The target is a 4-oxalocrotonate tautomerase domain-containing protein from a Clostridiaceae bacterium. Its site combines helical surface with neighboring loops, and the binder is a nanobody.

Target sequence: MPVITIKSKDSERKPELQKFAEEISIKTGIAVSRIQVIAEYYSAEDFFTNNVHAIISISISEKNDKNTIQELMQACASIAAKHFSVEENQIAVTAYPVGTGYLFVNNHFI

Starting nanobody: DVQLQASGGGSVQAGGSLRLSCVASQNLNSFYSLGWYRQVPGSQRERVALILLGKLYYAGSVEGRFTISRDNAKNSIYLQMNNLKPEDSAVYYCRAKDEFSYWGQGTQVTVSS

Backbone model:
Amino acid sequence: MPVITIKSKDSERKPELQKFAEEISIKTGIAVSRIQVIAEYYSAEDFFTNNVHAIISISISEKNDKNTIQELMQACASIAAKHFSVEENQIAVTAYPVGTGYLFVNNHFI
Amino acid sequence: DVQLQASGGGSVQAGGSLRLSCVASQNLNSFYSLGWYRQVPGSQRERVALILLGKLYYAGSVEGRFTISRDNAKNSIYLQMNNLKPEDSAVYYCRAKDEFSYWGQGTQVTVSS
């Protein structure tokens, strides 16, 4: 269950999160029902970057192989760039693999 | 363990055809996503063709030329590649997915002009 957090300044151009998740699903083969997307918008005083329009954090189980995780990171960058109308190199993406036993969902540790 | 064995790669002239095969060690219905990906050295793997929850998707660069299919009786996934171009040259990997991704070992496709 990947959790994708999109962080940017509050502006008029914002991603449509359901469509974003659907585009990620089609690009990566991860079912859309397994994808969570959150947007966090900051005032200009609370968001400083150097030539980066948005920062994306991905929480994803370590049970996923590196190729799957990197595919998801690239998909996030390219699709977010499209939604924001910026270049892909203006999107920074960090993945945070979650260790086995450190995700609690549906009353189970996984 | 899920194991995928890819085959069918080779060298062809531009305009030619190849059919890739991928045999899974278990029933394909245990996976919600089946696909073919390709990789050129120094680049990340990219999706070429996908069966996702029964729907078919293709990369724009291969649409109309490539066809993904499956044969459940043979536990096999196929990629029919027609009208091949030099830019189609890559290592092709099959993938099956449930909660995890399972990758084939890859098969080289080389298209000369």

The site centers on target residues S25 to R34 and S61 to Q74. Numbering runs sequentially along each chain, without an antibody scheme. All structures and outcomes here are computed, and none has been measured. Each design mutates the parent sequence, meaning the best nanobody so far.

What does F100->Y do in CDR3? Predicted affinity is essentially unchanged. The ring still rests against target K63, and the new hydroxyl allows a hydrogen bond to it without evident benefit. F100 stays.

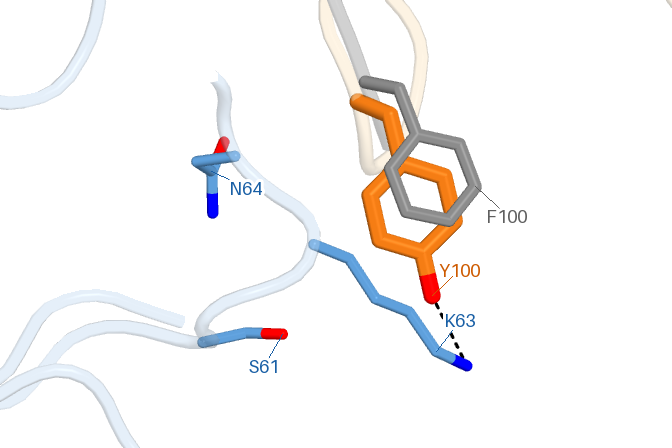
F100->Y beside target S61, K63 and N64, with the old side chain gray, the new one orange and target residues blue. Only one of the repeated predictions is pictured each time, with dashes for its possible hydrogen bonds; the text counts only contacts that most of the models share.

How does S101->G, also in CDR3, fare? It ranks worse. Serine hydrogen-bonds to target T68, whereas the glycine design cannot be placed reliably. Losing the side chain and loosening the backbone may both contribute.

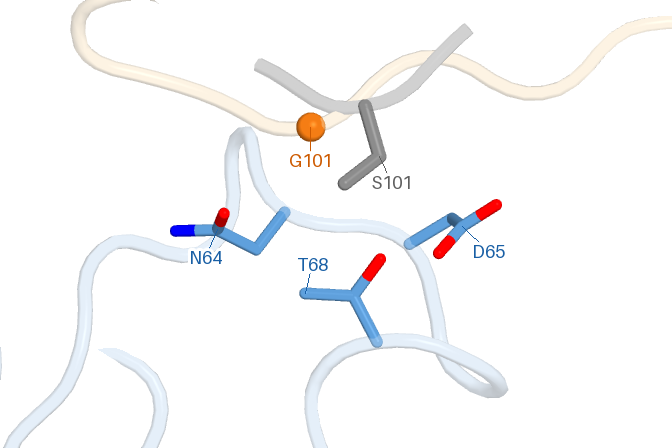
S101->G with target N64, D65 and T68.

What follows from Y32->F + E99->D? Predicted affinity decreases sharply. In the parent, Y32 of CDR1 lies against target I30, A31 and R34, while E99 of CDR3 grazes R34 and N64. Removing the hydroxyl and shortening the acid leaves no dependable binding geometry, and this design cannot separate their effects.

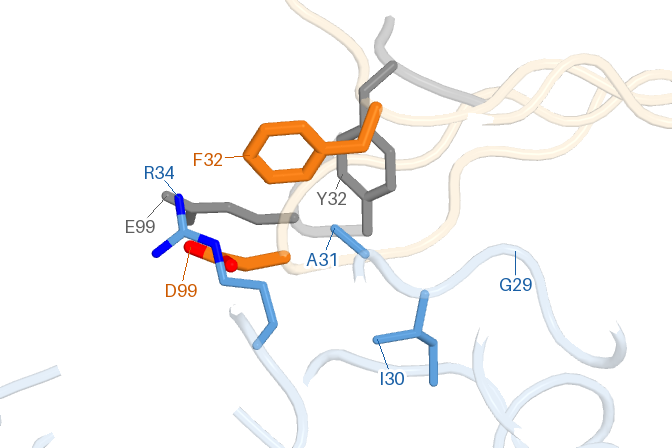
Y32->F + E99->D with target G29, I30, A31 and R34.

How does L52->V + R95->A compare? It scores far below the parent, with an uncertain placement. L52 of CDR2 covered target G29, while R95 of CDR3 bonded to the T28 backbone and formed a salt bridge with E71. Alanine can make neither bond and valine has less reach, so either mutation could be responsible.

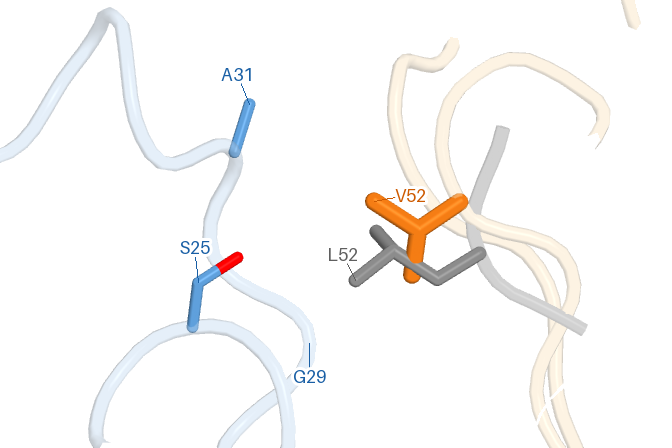
L52->V with target S25, G29 and A31.

What about L52->F alone? It is predicted to be severely damaging. Leucine's contact with target G29 gives way to a complex that cannot be modelled with confidence. Glycine lets a partner approach closely, and a rigid ring may be too bulky for that fit.

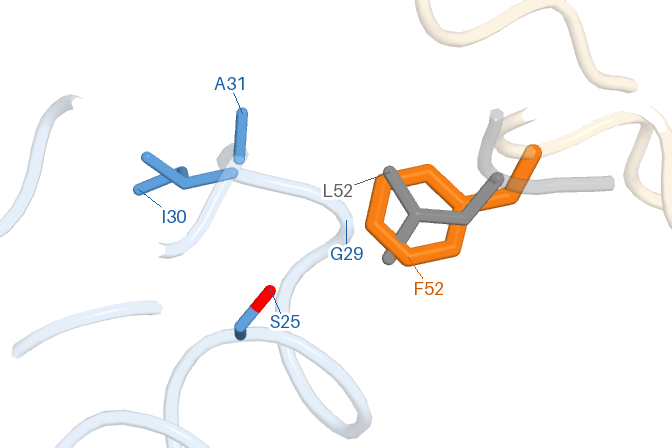
L52->F with target S25, G29, I30 and A31.

What is the effect of L53->T in CDR2? It is predicted to be tolerated. Leucine only brushes target A31 and threonine makes no lasting contact, so there seems little to lose. The parent is kept.

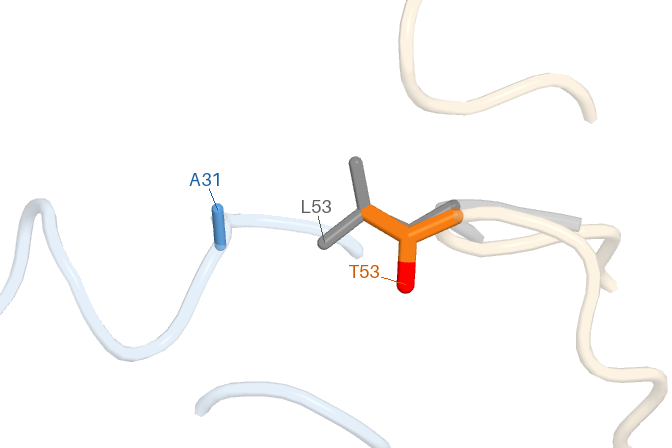
L53->T with target A31.

Where does K97->I + S101->A in CDR3 land? Predicted affinity increases, making this the new parent sequence. Lysine lay against target I30, while isoleucine lightly meets T28, G29 and I30. Alanine trades serine's hydrogen bond for packing against T68. Removing a charge beside an uncharged patch may help, and alanine keeps a methyl that glycine lacked, but neither mutation can be credited alone.

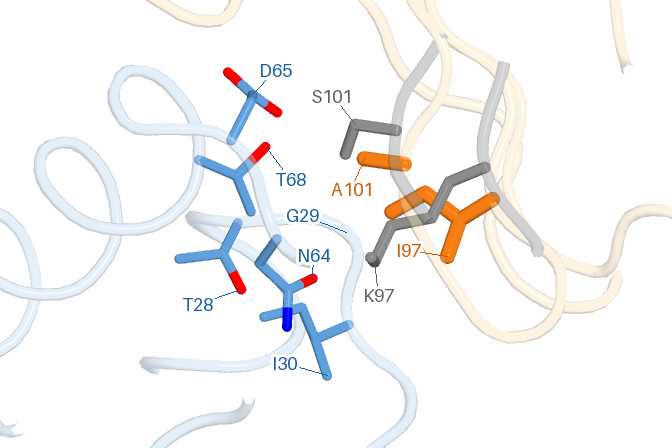
K97->I + S101->A with target T28, G29, I30, N64, D65 and T68.

What does L53->Y bring? The design ranks level with its parent. Tyrosine meets target A31 more fully than leucine, and the nanobody's Y32 gains a hydrogen bond to the A31 backbone. These contacts bring no clear benefit, so L53 remains.

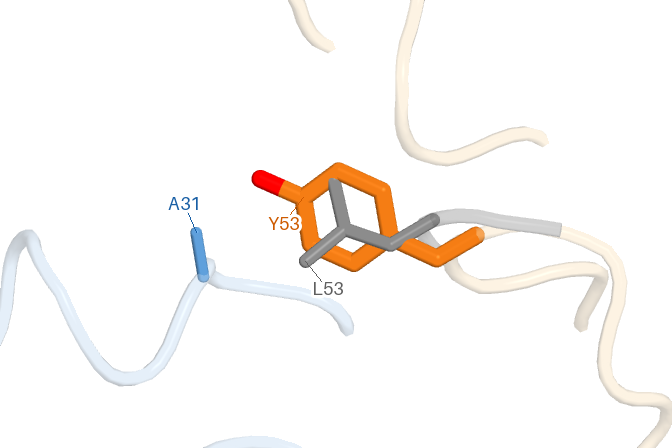
L53->Y with target A31.

How does E99->D behave by itself? Predicted affinity holds steady, and E99 stays. In this parent, either acid forms a salt bridge with target R34, and the mutation adds a bond from the nanobody's D98 backbone to R34. This casts suspicion on Y32->F in the earlier pair, although the parent has since changed.

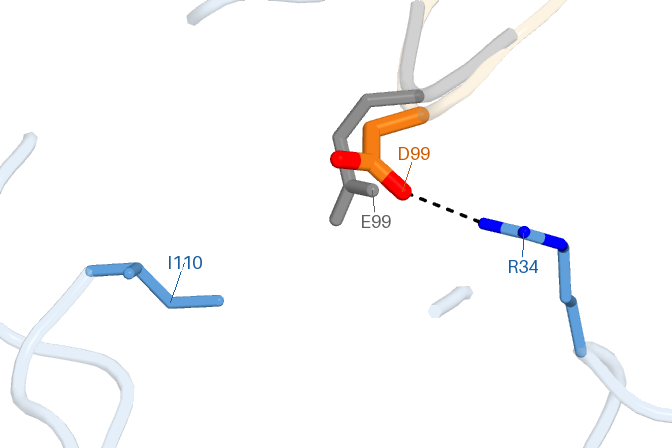
E99->D with target R34 and I110.

What happens with D98->T in CDR3? It is predicted to be advantageous and is carried forward. Both residues make only glancing contact with target R34, so the contacts do not explain the gain. Removing a charge next to the nanobody's E99, or altering the loop's shape, might matter.

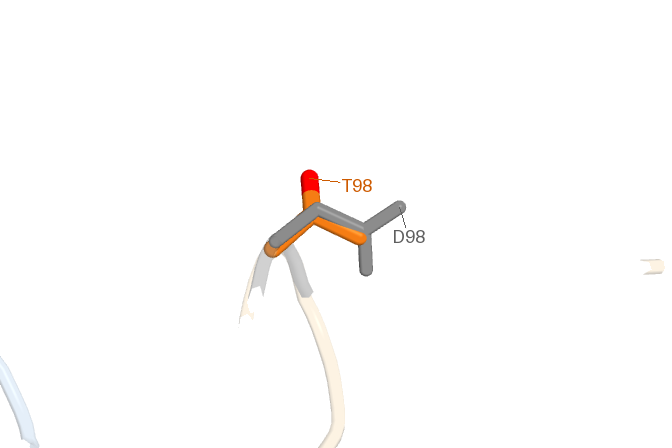
D98->T, with no target residue close enough to be drawn.

How does I97->V perform? It scores below the parent. Isoleucine skims target T28, G29 and I30, but valine reaches only G29, and the nanobody's Y32 loses contact with I30. New contacts from nanobody S33 to G29 and framework R47 to K27 do not compensate. The longer side chain probably fills this space better.

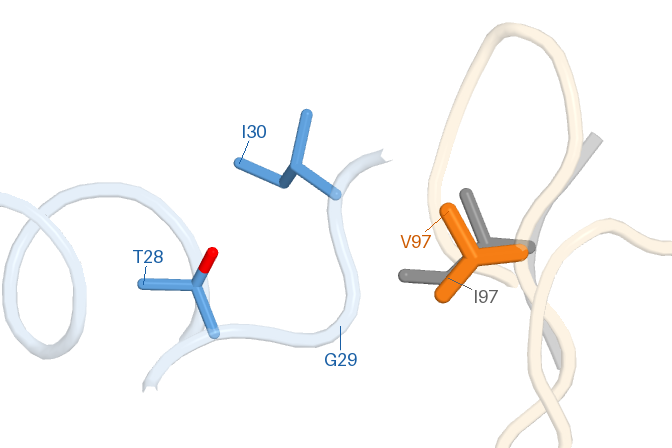
I97->V with target T28, G29 and I30.

What comes of F100->W? Predicted affinity barely moves. The larger ring extends from target K63 onto S61 and N64, yet the added coverage earns nothing clear. Phenylalanine is retained.

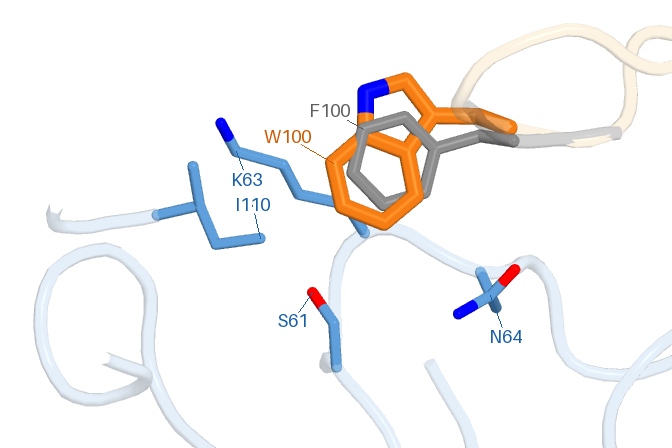
F100->W with target S61, K63, N64 and I110.

What is the result of Y32->D? It ranks better and becomes the parent sequence. Aspartate gives up tyrosine's contact with target I30, keeps A31, and turns packing against R34 into a salt bridge. Nanobody S33 and I97 also settle against G29, and R47 bonds to the K27 backbone. Charge pairing and a closer fit plausibly account for the gain.

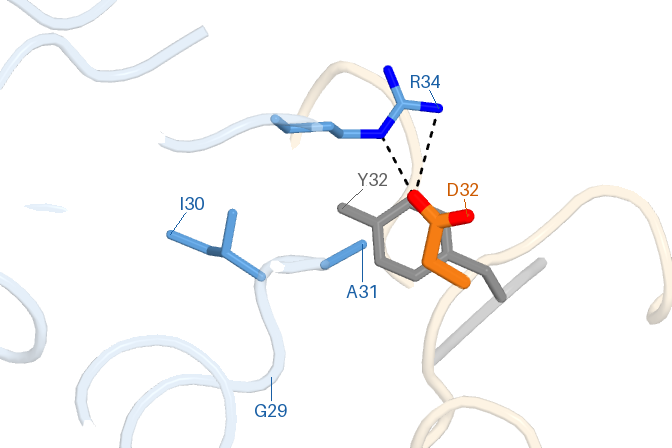
Y32->D with target G29, I30, A31 and R34.

How does S33->D + T98->P turn out? Predicted affinity decreases steeply, and no reliable arrangement emerges. In the current parent, S33 of CDR1 touches target G29 and bonds to its backbone, while T98 bonds to R34 through both backbone and side chain. Aspartate could put a charge against a carbonyl, and proline removes the hydroxyl and constrains the loop. Their shares of the loss are unknown.

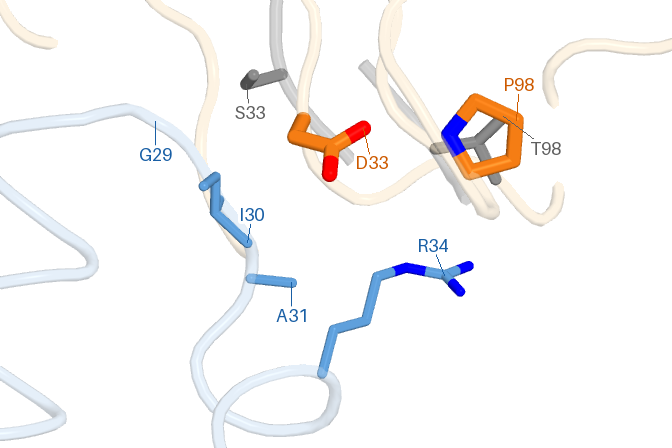
S33->D + T98->P with target G29, I30, A31 and R34.

What does T98->E change? It scores about the same, so T98 stays. Glutamate keeps the backbone bond to target R34 but loses threonine's side-chain bond and forms no salt bridge. Nanobody E99 gains a bond to the target M1 backbone, while I97 loses contact with I30. Since this acid is tolerated, charge alone is unlikely to explain the earlier gain over aspartate.

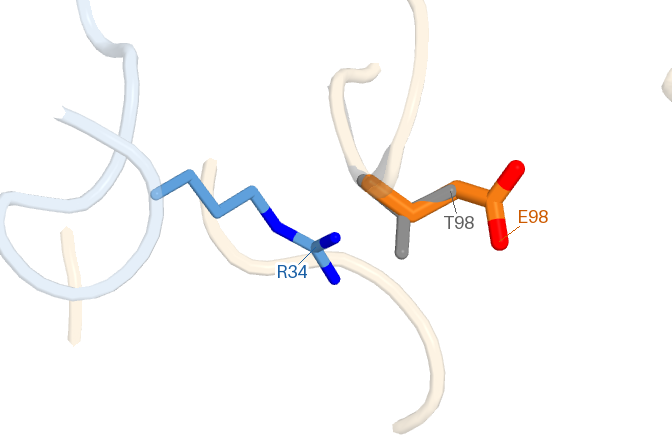
T98->E with target R34.

Where does L50->D in CDR2 stand? It ranks far worse. Leucine sits against target G29, which aspartate hardly reaches, and nanobody S33 loses its bond to the G29 backbone. Burying a charge in place of a nonpolar side chain is probably costly.

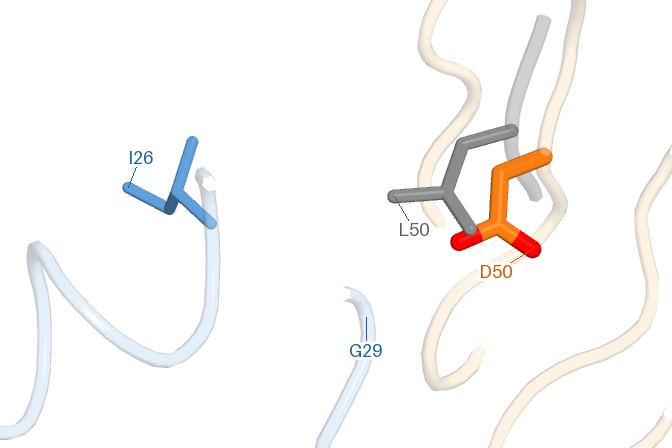
L50->D with target I26 and G29.

And what of L50->K? It is predicted to be strongly damaging. Lysine replaces leucine's contact with target G29 with bonds to the I26 and K27 backbone, and nanobody R95 gains a bond to T68. However, the S33 bond to G29, the R47 bond to I26 and the I97 contact with I30 all disappear. Both charges disturb S33, suggesting that leucine supports the surrounding fit.

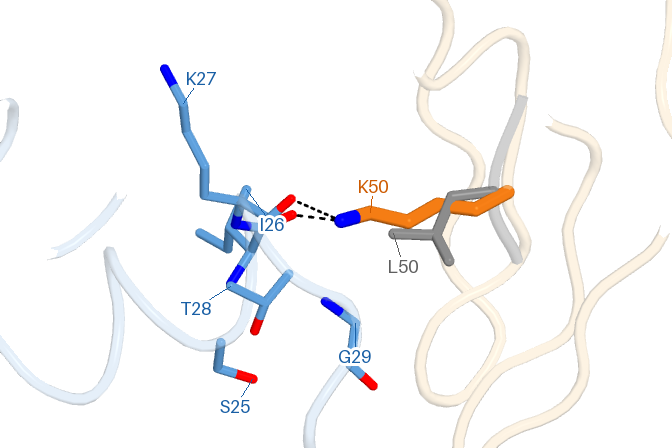
L50->K with target S25, I26, K27, T28 and G29.

The best design overall carries Y32->D + K97->I + D98->T + S101->A. It ranks far better than the start, and its interface is modelled with confidence.

Final nanobody: DVQLQASGGGSVQAGGSLRLSCVASQNLNSFDSLGWYRQVPGSQRERVALILLGKLYYAGSVEGRFTISRDNAKNSIYLQMNNLKPEDSAVYYCRAITEFAYWGQGTQVTVSS

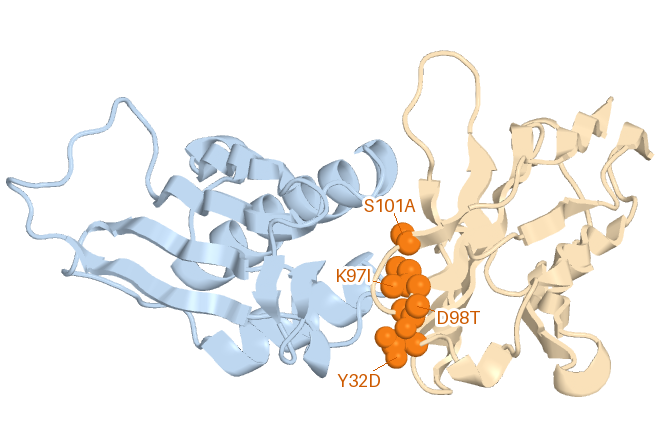
The whole final complex, with the target pale blue, the nanobody pale orange and side chains that differ from the start as orange spheres.

Against this target, the predictions favor a close, uncharged fit around G29 and I30, supplied by nanobody L50, L52 and I97, with S33 bonding to the G29 backbone. Target R34 is well served by an acid at nanobody position 32 and by threonine or glutamate at 98. Toward the target's K63 to T68 stretch, each aromatic tried works at nanobody position 100, and alanine at 101 is favored in combination with I97. Position 53 is permissive.

The final model also has nanobody R95 engaging target T28 and E71, R47 bonding to the I26 and K27 backbone, Y57 against I26, Y37 at E71 and W103 at D65, though none was mutated alone. The predictions argue against charge at nanobody position 50, a bulky ring at 52, shortening I97 and glycine at 101. They also disfavor the pairs Y32->F + E99->D, L52->V + R95->A and S33->D + T98->P. Extra hydrogen bonds appear to offer little when they disturb the fit around target G29.